Student: The target is an anti-sigma factor antagonist from Bacillota: MSLEVSKKYQEEQNVWIIKPVGEVDIYTSEEFKTLLVQSIEEKKSDLIVDGENLDYIDSTGLGVLISALKKAKEYEKSISIINIKPSIKKLFELTSLNKVFTIKE

The starting nanobody, numbered sequentially along its chain, is: EVQLVESGGGLVQAGGSLRLSCAASGFTSSFYPMYWYRQAPGKQRVVVASIILYGRTKYSNSVKGRFTISRDNAKNTVYLQMNSLKPEDTAVYYCARWTIEAAEVIIHWGQGTQVTVSS

Here is the predicted structure of the unmutated complex.
Amino acid sequence: MSLEVSKKYQEEQNVWIIKPVGEVDIYTSEEFKTLLVQSIEEKKSDLIVDGENLDYIDSTGLGVLISALKKAKEYEKSISIINIKPSIKKLFELTSLNKVFTIKE
Amino acid sequence: EVQLVESGGGLVQAGGSLRLSCAASGFTSSFYPMYWYRQAPGKQRVVVASIILYGRTKYSNSVKGRFTISRDNAKNTVYLQMNSLKPEDTAVYYCARWTIEAAEVIIHWGQGTQVTVSS
């Protein structure tokens, strides 16, 4: 399965809006990680992952988000997650990552 | 205690077939995505197949059409059926589980099983 990602930087808020389309799994995670980390490093910014078109994410994808958060914390920034399916929200809850990421519906 | 034990490796001629098994204990493997990786001599360990919830499978391009991952939930076992084997498939094959524990990524590995494909 493929993953396509769009991103937009909002200068006034110093935040990247990242919108993955498709699946974040072991086959797509490395490319997604590179994109997130490079985006944070470029602007030293907060990051919002908009999950409106995110069909699937598993432990490998959650690991990518953890890696990106660690990078953001180097610049005292954070990562928020919005518009995710209930099943994905449950995954964050089961792993207690809802206490580490800000989850908005 | 989480354990993954691979078996079924060996020497096989090119064009042949082999079935690997990964016996899981200490957890219910059907609740997790499960993976087969391989490591050729001098190379990095790379994923070749995965099976996720509800049985959906995915493969790397190098093995698509030749390898099949499956599971037997009653035996808590994951399989890799390897057909049309090539010398390039020679590697140690590992079964793996990825989890998130206390906001850390944890990968549980088996000991590996050697597959050698002769021409």

Tutor: All structures and binding outcomes here are predictions, with no experiment behind them.

Student: Does asparagine in place of the binder's Lys58 do anything to binding?

Tutor: Yes, it greatly weakens predicted binding. This CDR2 lysine forms salt bridges with the target's Glu23 and Asp25, plus packing and a backbone hydrogen bond with Tyr27. Asparagine yields no reliable pose, plausibly because the charge is gone.

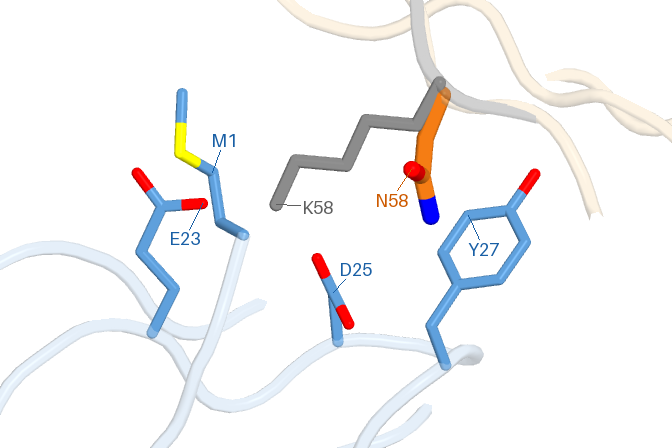
Asparagine (orange) in place of Lys58 (gray), overlaid on the earlier pose, with target Glu23, Asp25 and Tyr27 (blue). These views use one predicted model apiece and draw its polar contacts as dashes; the text follows the consensus of the predictions, so the two can differ.

Student: With phenylalanine in place of Ile100, is binding stronger or weaker?

Tutor: Much weaker, as modelled. In CDR3, Ile100 nestles against the target's Ser59, Leu62, Ile66, Thr95 and Leu97. The variant cannot be placed confidently; a rigid ring may not fit this largely hydrophobic patch.

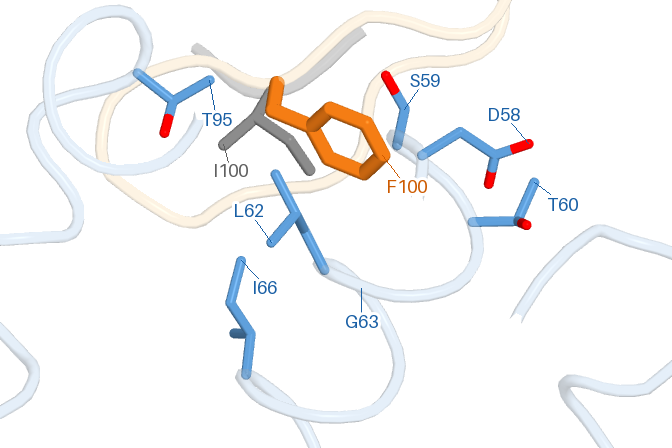
Phenylalanine in place of Ile100, overlaid near target Leu62, Ile66 and Thr95.

Student: How would you characterise phenylalanine in place of Tyr54?

Tutor: Unfavourable: predicted binding suffers. The pose becomes uncertain, yet this CDR2 tyrosine has no steady target contact, so the contacts offer no explanation.

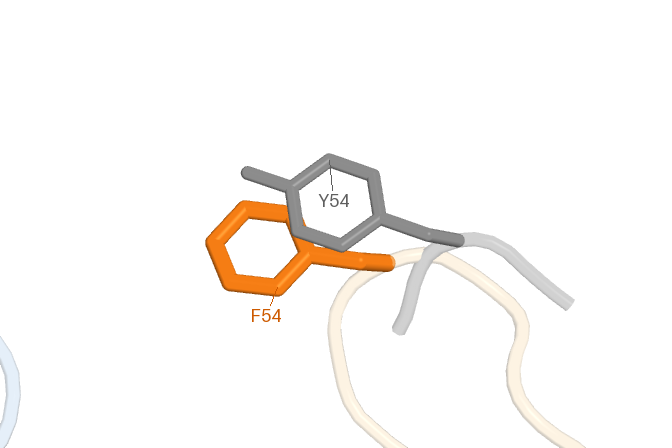
Phenylalanine in place of Tyr54, with no target residue close enough to draw.

Student: Does leucine in place of Val105 compromise recognition of the target?

Tutor: Yes, severely, in the prediction. Val105 in CDR3 rests on the target's helical Gly63. With leucine no dependable pose emerges, perhaps because the longer side chain is hard to accommodate in this design.

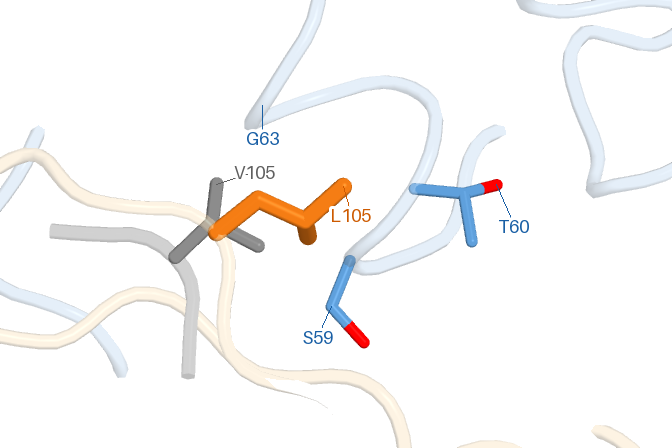
Leucine in place of Val105, with target Ser59, Thr60 and Gly63.

Student: Does glycine in place of Arg56 affect binding at all?

Tutor: Yes, computed binding falls sharply. Arg56 in CDR2 makes a salt bridge with the target's Glu23. Glycine has no side chain to offer, which probably explains why the binder finds no clear placement.

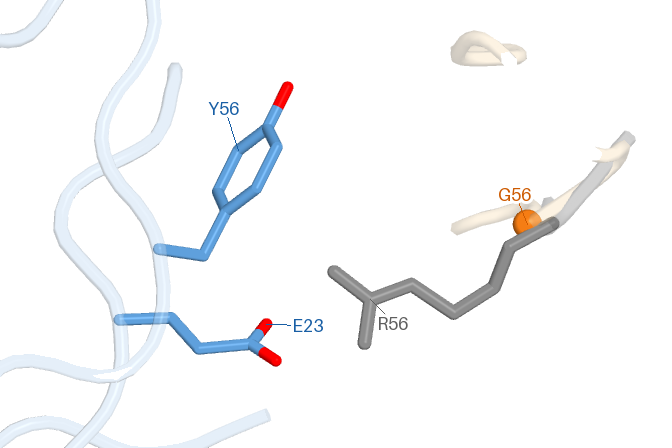
Glycine in place of Arg56, overlaid near target Glu23 and Tyr56.

Student: Asparagine in place of Pro33, with methionine in place of Trp98: stronger or weaker?

Tutor: Weaker, by prediction. Pro33 in CDR1 grazes the target's Tyr56 and Asp58. Trp98 in CDR3 lies against target Ile26, Ser59 and Thr60, with a backbone hydrogen bond to Ser59. The new pose is unreliable, and either replacement could be responsible.

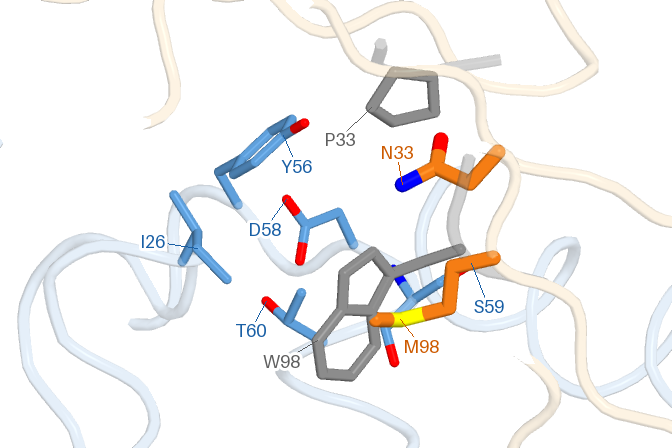
Asparagine and methionine in place of Pro33 and Trp98, with target Ile26, Tyr56, Asp58 and Ser59.

Student: What is the effect of leucine in place of Tyr35 and arginine in place of Tyr59?

Tutor: Very unfavourable for modelled binding. Tyr35 in CDR1 contacts the target's Ile26 and hydrogen-bonds to Asp58, while Tyr59 in CDR2 only brushes target Tyr27. No convincing pose remains. Losing the hydrogen bond may matter, but the two effects cannot be separated.

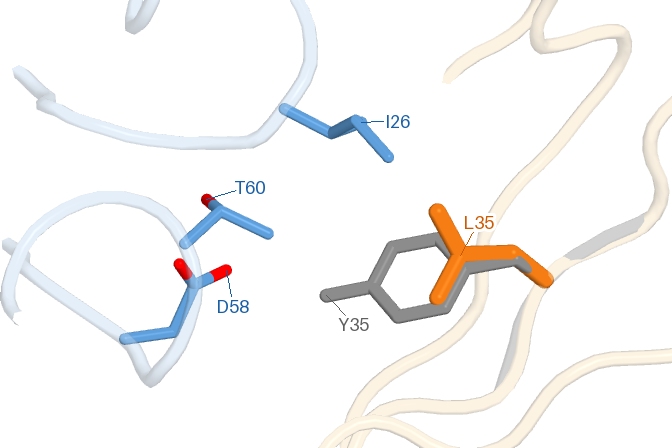
Leucine in place of Tyr35, overlaid near target Ile26, Asp58 and Thr60.

Student: Does aspartate in place of Trp98 compromise recognition?

Tutor: Yes, predicted recognition suffers badly, and the pose is unresolved. A small, charged side chain presumably cannot cover the target's Ile26, Ser59 and Thr60 as the broad ring does.

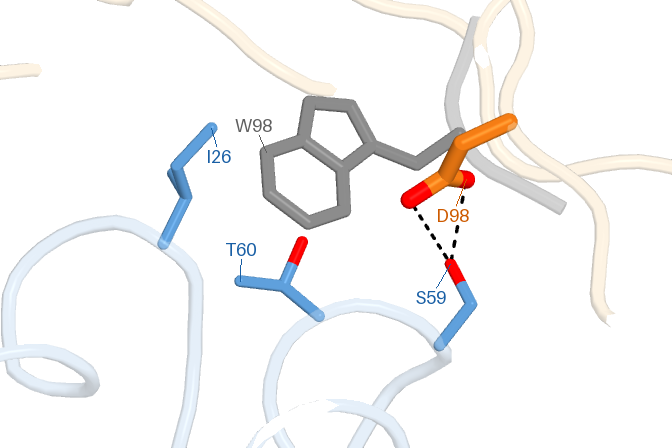
Aspartate in place of Trp98, with target Ile26, Ser59 and Thr60.

Student: Do isoleucine in place of Phe31 and serine in place of Trp98 change anything?

Tutor: Yes, expected binding is far weaker, with no trustworthy pose. Phe31 in CDR1 has no lasting target contact, so lost tryptophan packing is the likelier cause, though this pair cannot establish that.

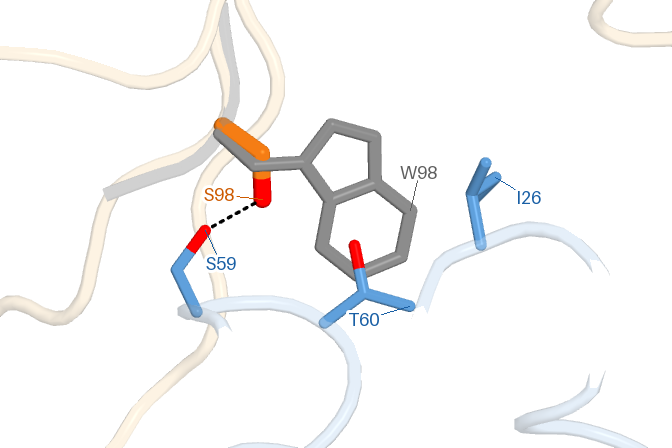
Serine in place of Trp98, with target Ile26, Ser59 and Thr60.

Student: Asparagine in place of Ile52, with leucine in place of Val105: stronger or weaker?

Tutor: Far stronger in the prediction, and this variant succeeds the starting design as the running best. Asn52 in CDR2 keeps isoleucine's contact with the target's Tyr56, while Leu105 reaches target Ser59 and Thr60 as well as Gly63. The binder's Leu53 and Tyr54 now also meet target Tyr56, and Pro33 settles against target Asp58. Binder Tyr35 loses its hydrogen bond, and framework Val47 leaves target Ile26 and Tyr27.

Since leucine alone hurts, Asn52 makes the difference in its presence, perhaps by letting CDR2 sit differently.

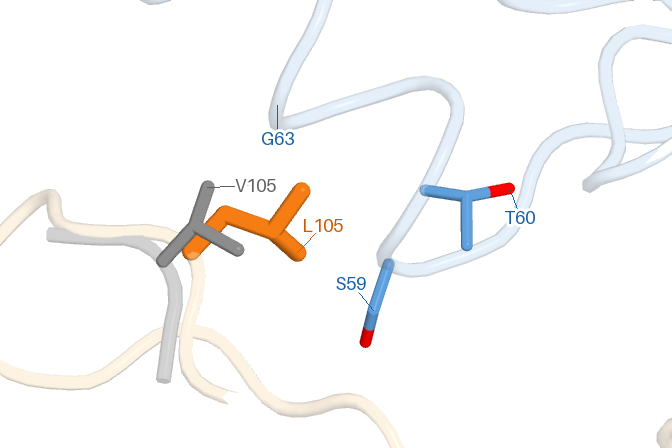
Leucine in place of Val105, with target Ser59, Thr60 and Gly63.

Student: On that background, how would you describe methionine in place of Leu53?

Tutor: Favourable: computed binding improves, and Met53 joins the running best. Both side chains lean on the target's Tyr56, but flexible, sulfur-containing methionine may suit the ring better. Binder Val47 also regains target Ile26.

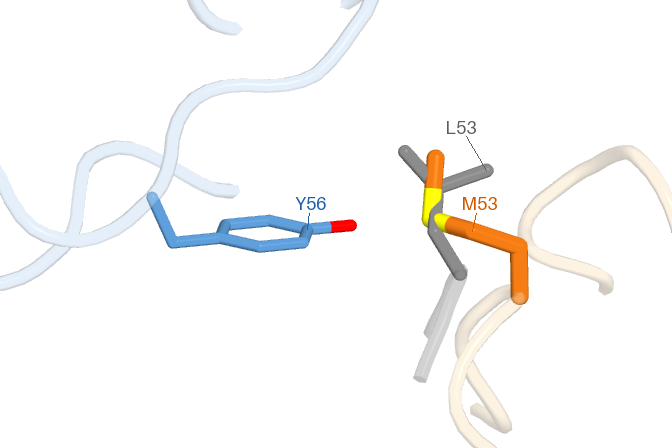
Methionine in place of Leu53, with target Tyr56.

Student: Does aspartate in place of Trp98 compromise recognition in this design?

Tutor: Yes, modelled recognition declines. Tryptophan here rests on the target's Thr60. Aspartate hydrogen-bonds to target Ser59 and Thr60, and binder Tyr35 also bonds to that threonine, but Leu105 loses its contact there. The added bonds apparently do not repay the lost packing.

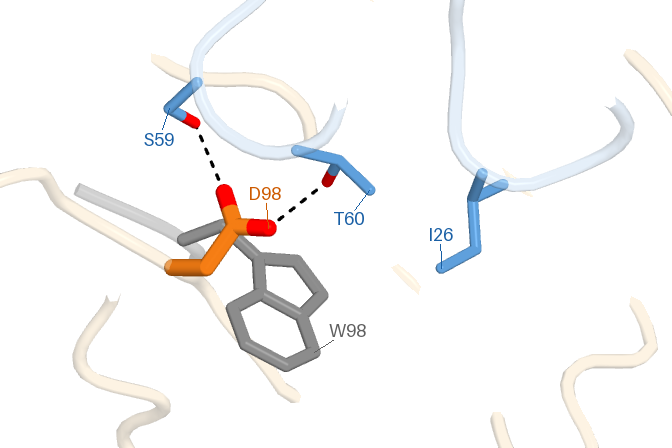
Aspartate in place of Trp98, with target Ile26, Ser59 and Thr60.

Student: Does glutamine in place of Lys58 make any difference?

Tutor: Yes, predicted binding drops steeply, leaving no credible pose. Like asparagine, glutamine is neutral, suggesting that the target's Glu23 and Asp25 need a positive partner.

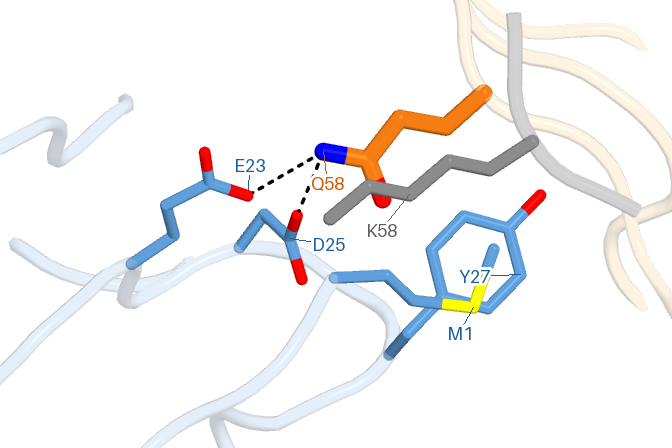
Glutamine in place of Lys58, with target Glu23, Asp25 and Tyr27.

Student: Is binding stronger or weaker with lysine in place of Arg56?

Tutor: Neither; it is predicted to be about equal, and arginine stays. Lysine preserves the salt bridge to the target's Glu23, so charge seems more important here than shape.

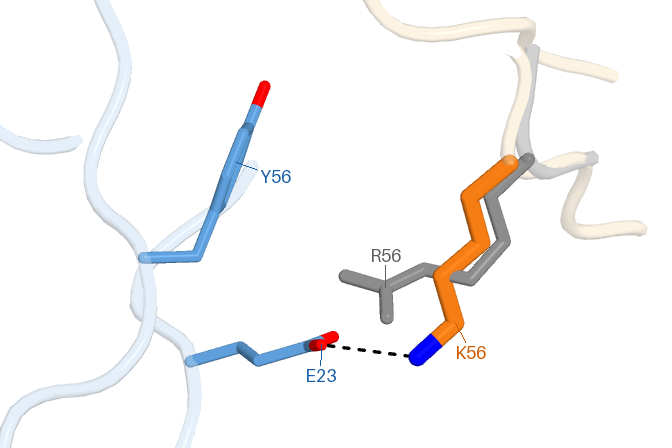
Lysine in place of Arg56, with target Glu23 and Tyr56.

Student: How would you characterise serine in place of Trp98 with valine in place of Ala103?

Tutor: Unfavourable: expected binding suffers. In CDR3, Val103 presses against the target's Ile66, Leu97 and Val100, which alanine only skims. Ser98 hydrogen-bonds to target Ser59, and Tyr35 to target Thr60. However, tryptophan's packing disappears and Leu105 leaves target Gly63, losses that may outweigh the gains.

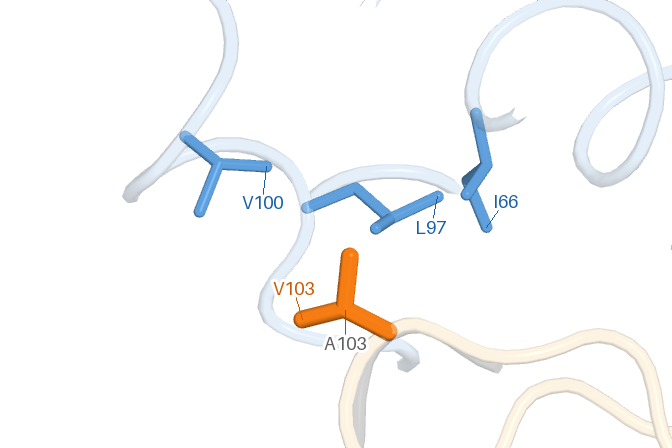
Valine in place of Ala103, with target Ile66, Leu97 and Val100.

Student: Do phenylalanine in place of Tyr54 and glycine in place of Arg56 compromise recognition?

Tutor: Yes, heavily, as computed. Phe54 still meets the target's Tyr56, but Gly56 cannot bridge to target Glu23, and binder Ser50 loses its backbone hydrogen bond with target Tyr27. Each replacement alone harms the starting design, glycine more so, so both may contribute.

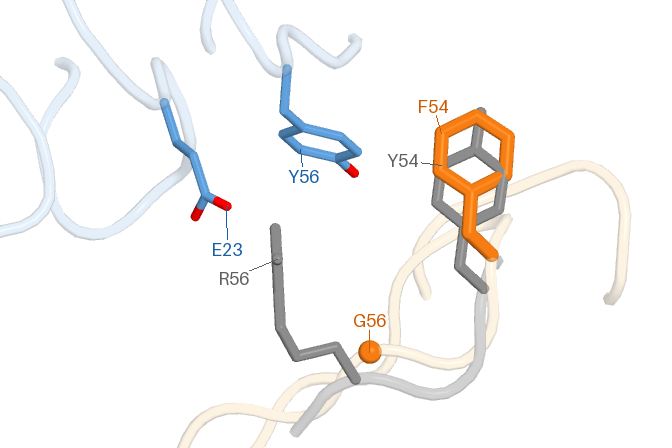
Phenylalanine and glycine in place of Tyr54 and Arg56, with target Glu23 and Tyr56.

Student: Do methionine in place of Ser50 and asparagine in place of Lys58 alter binding?

Tutor: Yes, modelled binding is much weaker, without a settled pose. Ser50 in CDR2 touches and hydrogen-bonds to the target's Tyr27, and methionine lacks its hydroxyl. Losing lysine's salt bridges could suffice, though, so methionine's share is unknown.

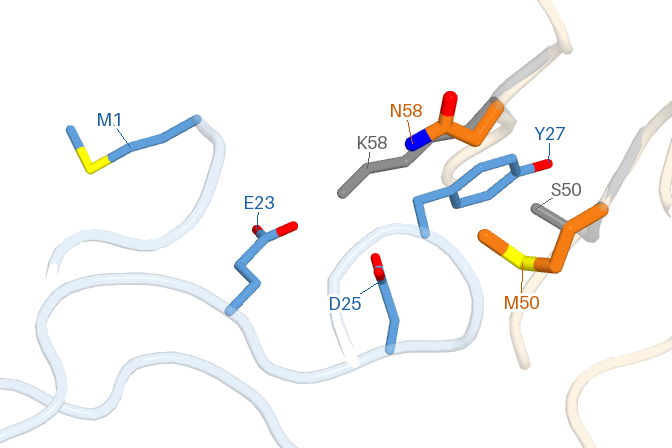
Methionine and asparagine in place of Ser50 and Lys58, overlaid near target Glu23, Asp25 and Tyr27.

Student: Isoleucine in place of Ala103, with threonine in place of Leu105: stronger or weaker?

Tutor: Far weaker, by prediction. Despite its bulk, Ile103 only grazes the target's Ile66, Lys70, Leu97 and Val100. Thr105 keeps target Gly63 but loses Ser59 and Thr60, while binder Trp98 gains target Ile26. Threonine's shorter reach may be costly, although neither replacement is tested alone.

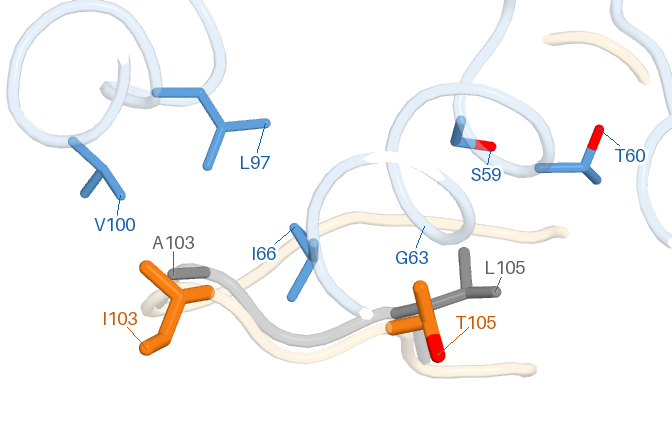
Isoleucine and threonine in place of Ala103 and Leu105, with target Gly63, Ile66, Leu97 and Val100.

Student: Which design is best overall?

Tutor: The one with Asn52, Met53 and Leu105, which has a confidently modelled interface and far better predicted binding than the start: EVQLVESGGGLVQAGGSLRLSCAASGFTSSFYPMYWYRQAPGKQRVVVASINMYGRTKYSNSVKGRFTISRDNAKNTVYLQMNSLKPEDTAVYYCARWTIEAAELIIHWGQGTQVTVSS

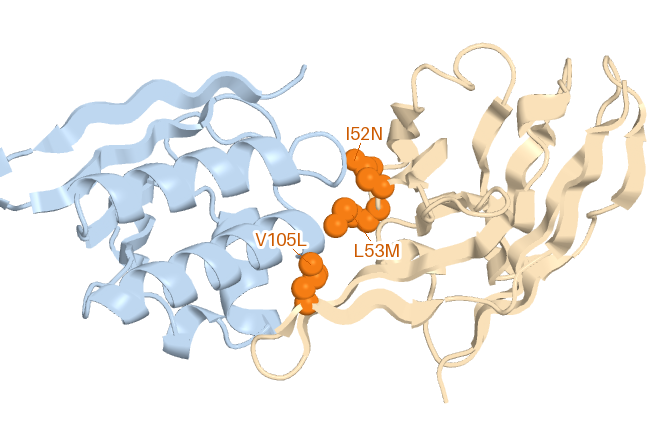
The final complex, with the target pale blue, the binder pale orange and side chains differing from the start as orange spheres.

Student: What does this target want from a binder?

Tutor: The predictions favour positive charges facing the target's Glu23 and Asp25: lysine at binder position 58, and arginine or lysine at 56. They favour Asn52, Met53 and Tyr54 around target Tyr56, with Ser50 hydrogen-bonding to target Tyr27. Against the target's helices, they favour hydrophobic packing from Trp98, Ile100 and, when Asn52 accompanies it, Leu105, while binder Glu104 pairs with target Lys70.

They argue against removing either positive charge, putting phenylalanine at 100, or trading Trp98 for a small polar residue, even one that adds hydrogen bonds.